User: The target is the bacterial cell shape protein CcmA.

Target sequence: MDISKTKAVIGEGAHFSGTISNAKSIEINGTVEADLEAEKVSIGPEGEFRGAIKSDLVVISGHYHGEMHAHSVWATETAQIAGEVHYQSLQMDRGAALNCRVVHNWTEDTGNSVAEPEDEDAASDDAETGDEAS

Starting nanobody, numbered sequentially along its chain: QVQLVESGGGLVQPGGSLRLSCAASGSDDTFVIMGWYRQAPGEQRESVASMLFPFKETYADSVKGRFTISRDNAKNTVALQMNSLKPEDTAVYYCHAQDILRGRTFHYWGQGTQVTVSS

Computed backbone of the complex, before any changes:
């Protein structure tokens, strides 16, 4: 049995303020104001998170406000995101509300992930400059 | 190294019920999706039900209201409660897990368990 990192759950109605680090996965269904480092973060539809996230994968179904750095971000149809999102891969389901600055990080895409042609390159960088008005 | 182990298949009469279960071994990881596919002879494998970590359920139209997916993330298990079974539900049912690690998507499949709905 390999126990390397912890899995955590912040339940509905719970309030947490502080720092969370070294989590393998964390499920947030309550209200959290924190700096968070975890491999996987899920913010449920009733979850509300304010603060910084550093993660490999973030799945958002609830409210987020802050600065997020993740390789992959999945905003589901109920997501509401404000602040900044730094990502390498972003999936946005229909209905997701992103009122935030988005910053694409190309570091891991130059190898295996550069399968798409670079025809319409204005879509990635121009989206980031569009957030300057906010 | 990751193995998905299904259980709960079998033979059942129309209108009956079965509960399939799947457990992941060889990994402590929390998979981003766990769910079920099925394949009848001569047909393509189709999605039946899936759950995005930890709560978003998706069902094929043909099983809505009859099948219920549930997931225990602490145990890396997923189950499919199948009620009001019909002969059309006869198929091999495969457990499926999807992970995303450093931006890369990985898919894992079980060996399948036969479900037969017949009088």
């Amino acid at each position: 049995m390999d126990i390397s990192k912890t899995k955590a759950v912040i339940g509905e109605g719970a309030h947490f303020s502080g720092t969370i680090s070294n989590a393998k996965s964390i499920e947030i269904n309550g209200t959290v104001e924190a700096d968070l480092e975890a491999e996987k973060v899920s913010i449920g539809p009733e979850g509300e998170f304010r603060g910084a996230i550093k993660s490999d994968l973030v799945v958002i179904s609830g409210h987020y406000h802050g600065e997020m750095h993740a390789h992959s971000v999945w905003a589901t149809e109920t997501a509401q995101i404000a602040g900044e999102v730094h990502y390498q891969s972003l999936q946005m389901d229909r209905g997701a509300a992103l009122n935030c600055r988005v910053v694409h990080n190309w570091t891991e895409d130059t190898g295996n992930s550069v399968a798409e042609p670079e025809d319409e390159d204005a879509a990635s960088d121009d989206a980031e400059t569009g957030d300057e008005a906010s | 190294q990751v193995q998905l182990v299904e259980s709960g298949g079998g033979l059942v009469q129309p209108g009956g019920s079965l509960r399939l279960s799947c457990a992941a071994s060889g990994s402590d990881d929390t998979f981003v999706i766990m769910g079920w596919y099925r394949q009848a002879p001569g047909e393509q494998r189709e999605s039946v039900a899936s759950m995005l970590f930890p709560f978003k359920e998706t069902y094929a139209d043909s099983v809505k209201g009859r099948f219920t997916i549930s997931r225990d993330n602490a145990k890396n298990t997923v189950a499919l409660q199948m009620n009001s079974l019909k002969p059309e539900d006869t198929a091999v049912y495969y457990c499926h897990a999807q992970d995303i690690l450093r931006g890369r998507t990985f898919h894992y499949w079980g060996q399948g368990t036969q479900v037969t709905v017949s009088s």

Nothing here is measured: all structures and effects on binding are a model's predictions. What does the first round's swap, T30→Y in the nanobody's CDR1, do?

Expert: Computed binding goes down. T30 hydrogen-bonds to target S25. Tyrosine gives up that bond, lies against target K7 and K40, and makes a backbone hydrogen bond with K40. The nanobody shifts, and its F55 trades target S61 for N29, suggesting that the ring is too bulky for the original fit. The starting design remains the parent sequence.

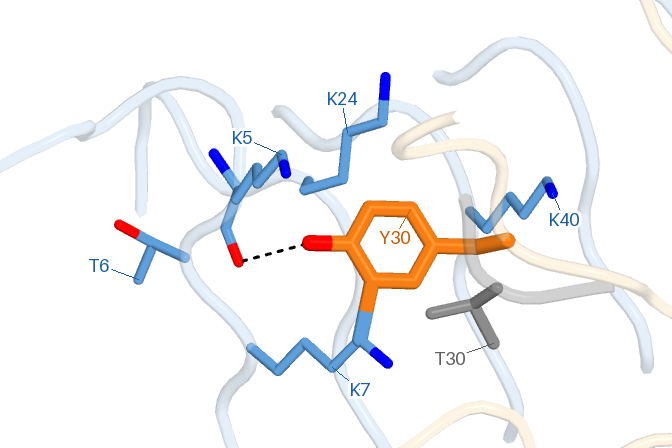
T30→Y near target K7, K24 and K40, with the old side chain in gray, the new one in orange and target residues in blue. Each close-up shows one of several predicted models, with close polar atoms joined by dashes; only those that persist from model to model count as bonds in the text.

User: What about D29→S/Q98→F, in CDR1 and CDR3?

Expert: The modelled interface improves, and both swaps enter the parent sequence. Serine replaces D29's salt bridge to target K40 with a hydrogen bond and leaves target K24. In the adjusted pose, binder D28 forms a salt bridge with K24, and binder T30 gains a backbone hydrogen bond with K40. Position 98 has no lasting target contact either way, but the two swaps' effects cannot be separated.

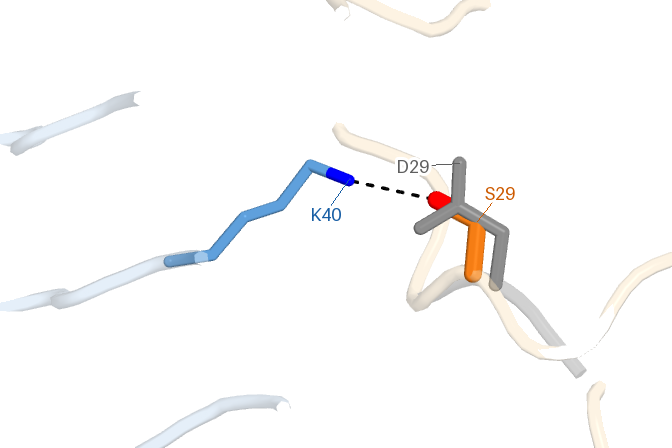
D29→S beside target K40.

User: And F55→Q/L101→W, in CDR2 and CDR3?

Expert: This pair is expected to reduce affinity and is dropped. F55 rests on target G44, P45 and S61, while glutamine finds no stable partner. Binder F53 also loses its backbone hydrogen bond with target S42. Position 101 only grazes the target with either residue, so the lost aromatic packing is the likelier cause.

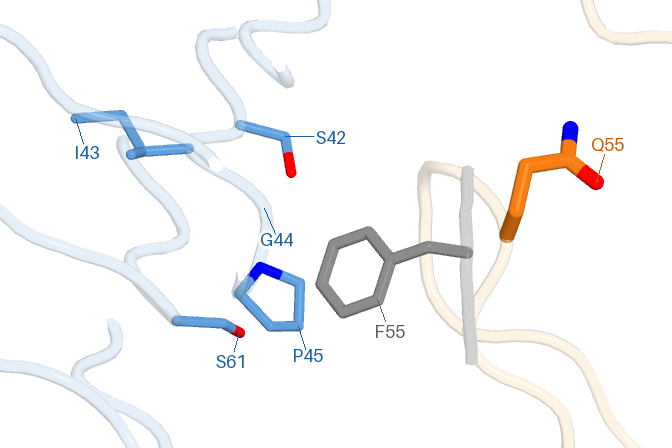
F55→Q with target G44, P45 and S61.

User: How does R102→S in CDR3 fare?

Expert: It is predicted to be harmful, so arginine stays. Both residues make a backbone hydrogen bond with target D56. The pose moves, but the contacts do not explain the decline.

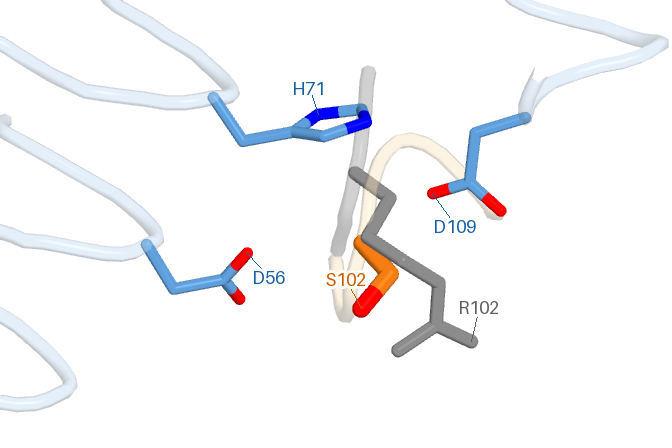
R102→S near target D56 and H71.

User: What happens with I100→D/L101→K, also in CDR3?

Expert: Computed binding goes down sharply, and the parent sequence stands. Beforehand, I100 sits against target L57, while L101 skims target E39, K40 and D56. The variant cannot be placed reliably, so its contacts are unknown. Putting a charge against leucine is plausibly costly, though the lysine may contribute too.

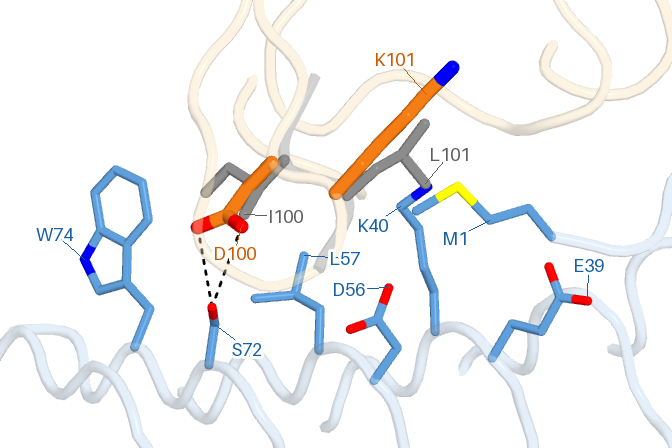
I100→D/L101→K with target K40, D56, L57 and W74.

User: What about L101→I/R104→Y in the same loop?

Expert: These swaps are expected to enhance affinity, and both are kept. I101 only brushes target D56. R104 hydrogen-bonds to target S113 and touches E120, whereas tyrosine lies against target E128 and T129. As the pose adjusts, binder T30, F53 and F106 gain packing against target S25, V41 and G130, respectively. The benefit may come from this broader fit, and neither swap can take sole credit.

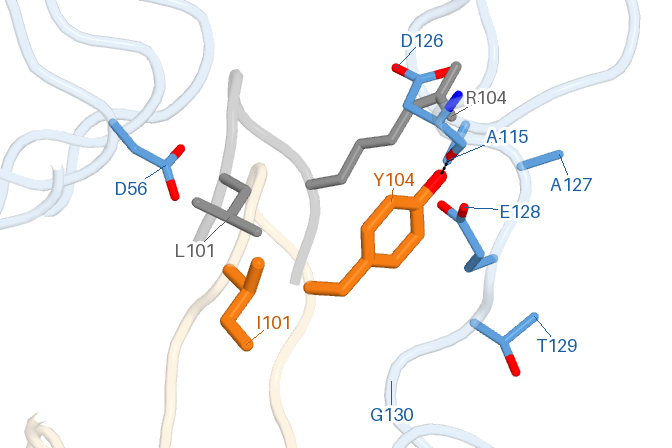
L101→I/R104→Y with target D56, E128 and T129.

User: What does T30→W/D99→W do, across CDR1 and CDR3?

Expert: The modelled interface deteriorates severely, and neither swap is kept. In the parent sequence, T30 hydrogen-bonds with target S25 and K40, and D99 forms a salt bridge with K40. No dependable pose emerges for the variant. The tryptophans remove a hydroxyl and a complementary charge, and probably crowd the area around that lysine.

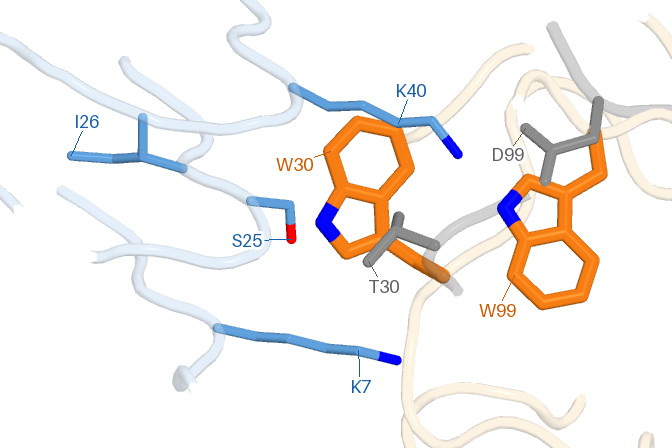
T30→W/D99→W overlaid on the earlier pose, near target K7, S25 and K40.

User: And Y108→I, at the end of CDR3?

Expert: It is expected to hurt a great deal, so tyrosine stays. Neither residue holds a contact with the target, yet the nanobody moves, and its T30, F53 and P54 lose packing against target S25, V41 and S42, respectively. Y108 may support the binding loops from within the nanobody.

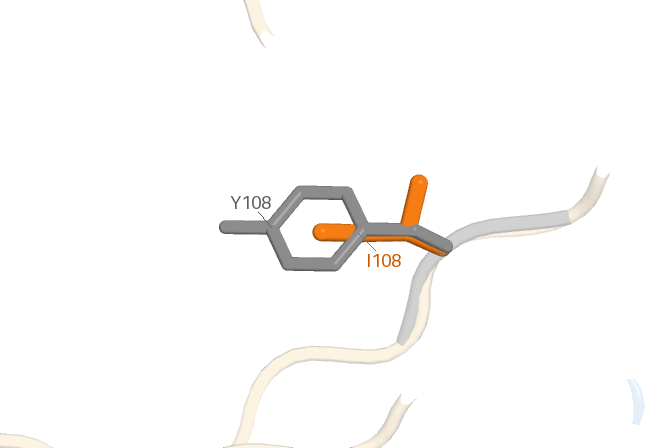
Y108→I, with no target residue close enough to draw.

User: How does the round with P54→S in CDR2 turn out?

Expert: Computed binding goes up, and S54 joins the parent sequence. Proline rests against target S42 and G44, while serine hydrogen-bonds to target E27. Binder F53 exchanges target V41 for V59, and binder F55 adds target S42 and I43, although binder T30 loses its packing on target S25. The new polar bond and a freer backbone may help the neighbouring rings settle.

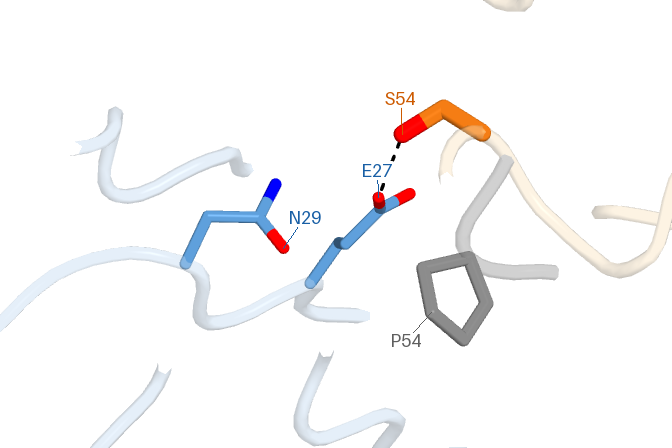
P54→S near target E27 and N29.

User: What about R102→S/Y104→F in CDR3?

Expert: The pair is predicted to be harmless, but with no gain it is not adopted. S102 keeps the backbone hydrogen bond with target D56. F104 loses tyrosine's hydrogen bond to the backbone of target E116 and its packing along E116, P117 and E118, while binder L52 gains target V59. R102→S is unfavorable alone in the earlier parent sequence, so its effect seems to depend on context.

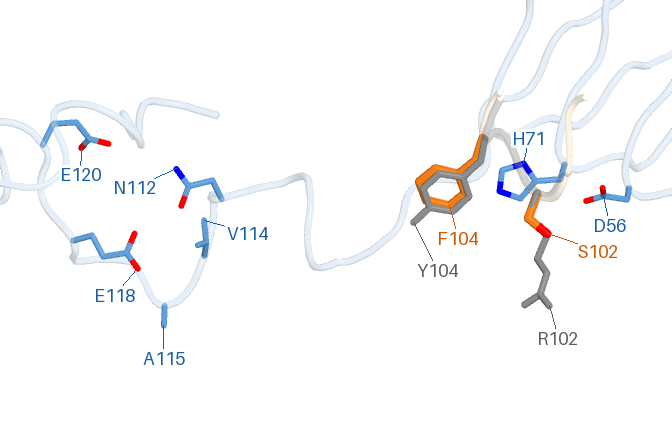
R102→S/Y104→F with target D56, H71 and E118.

User: What does T30→V do in CDR1?

Expert: Computed binding stays about level, and threonine remains. Valine loses the hydrogen bond to target S25 but nestles against target K7 and S25, keeping the backbone bond with K40. Since valine resembles threonine in shape and tyrosine fares worse, compact size appears to matter more here than the hydroxyl.

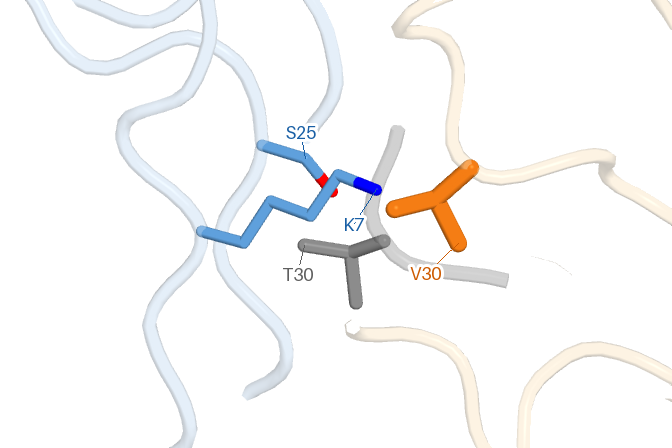
T30→V beside target K7 and S25.

User: And E57→A in CDR2?

Expert: It is expected neither to help nor to hurt, leaving the parent sequence as it is. The pose shifts, but neither glutamate nor alanine consistently reaches the target, so this charge seems dispensable.

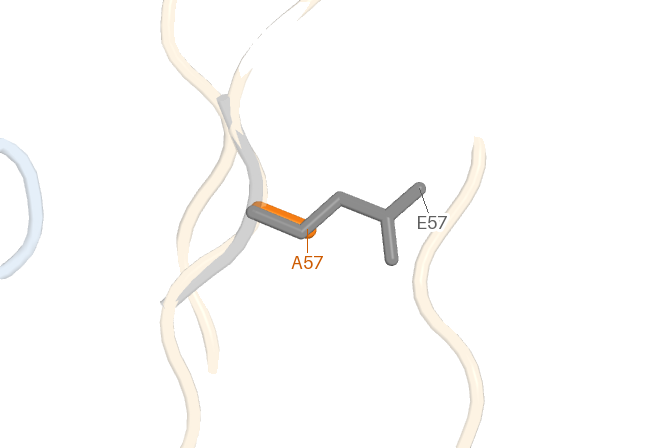
E57→A, with no target residue within drawing range.

User: How about D28→H/I100→V, in CDR1 and CDR3?

Expert: The modelled interface deteriorates, and both swaps are set aside. D28's salt bridge with target K24 gives way to glancing histidine contacts with target K5, K7 and K24. Valine still meets target L57, as isoleucine does. The lost charge pair is the more evident explanation, though the smaller side chain at 100 could also matter.

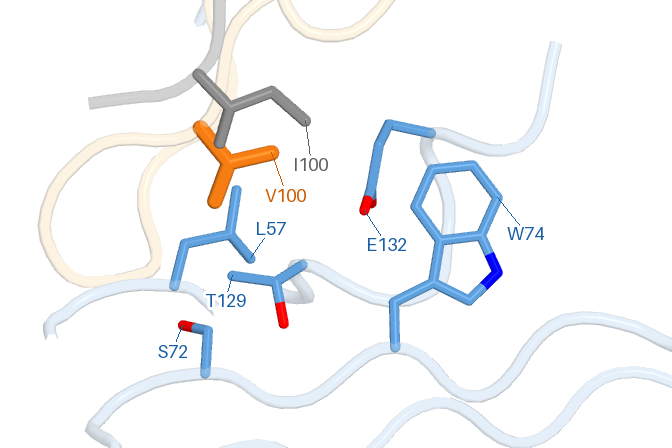
I100→V near target L57, S72 and W74.

User: What comes of T58→N/T105→E, in CDR2 and CDR3?

Expert: Predicted affinity is essentially unchanged, so neither is carried forward. Position 58 has no regular target partner before or after, and glutamate loses only T105's faint contact with target E118. Binder L52 picks up target V59 without evident benefit.

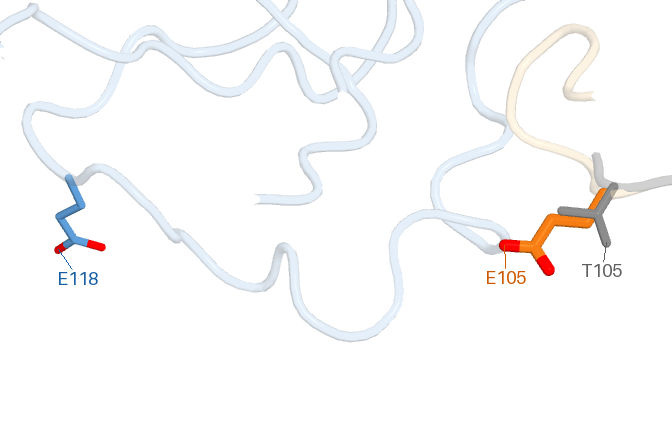
T105→E near target E118.

User: And Y104→F by itself in CDR3?

Expert: The swap is predicted to be harmless, though no better, and tyrosine stays. The pose shifts, and phenylalanine retains neither the hydrogen bond to target E116 nor the packing from E116 to E118. Those contacts therefore seem to contribute little.

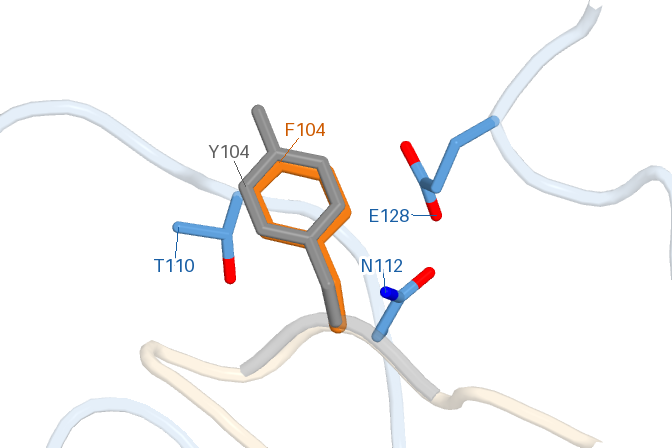
Y104→F with target T110, N112 and E128.

User: Which design comes out best overall?

Expert: The one carrying D29→S/P54→S/Q98→F/L101→I/R104→Y. Its computed binding is far better than the starting nanobody's, and its interface is modelled with confidence.

Final sequence: QVQLVESGGGLVQPGGSLRLSCAASGSDSTFVIMGWYRQAPGEQRESVASMLFSFKETYADSVKGRFTISRDNAKNTVALQMNSLKPEDTAVYYCHAFDIIRGYTFHYWGQGTQVTVSS

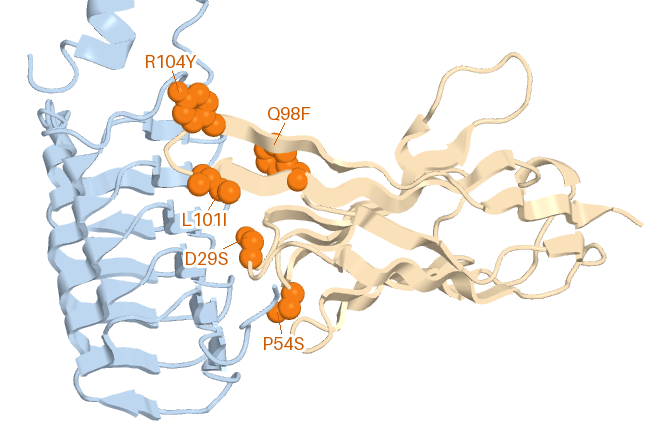
The whole final complex, with the target in pale blue, the nanobody in pale orange and side chains that differ from the start as orange spheres.

User: What does this target want from a binder?

Expert: The predictions favor acidic and small polar residues facing the target's lysines. Binder D28 pairs with target K24 and binder D99 with target K40, while binder S29 and T30 add hydrogen bonds around target K7, S25 and K40. Position 30 suits a compact side chain, either threonine or valine.

In CDR2, they favor serine at 54, bonding to target E27, between two aromatic rings: F53 against target K40, S42 and V59, and F55 across target S42 to P45 and S61. Nonpolar binder residues cover the hydrophobic patch, with V32 and L52 on target W74 and I100 on target L57. Binder positions 57, 58 and 105 look tolerant, and 104 accepts tyrosine or phenylalanine.

The predictions argue against a large ring at 30 and for keeping Y108, even though it makes no steady target contact. Replacing R102 calls for caution. Less certainly, because the evidence comes from paired swaps, they also argue against removing the acids at 28 and 99, making 55 polar, or putting charges at 100 and 101.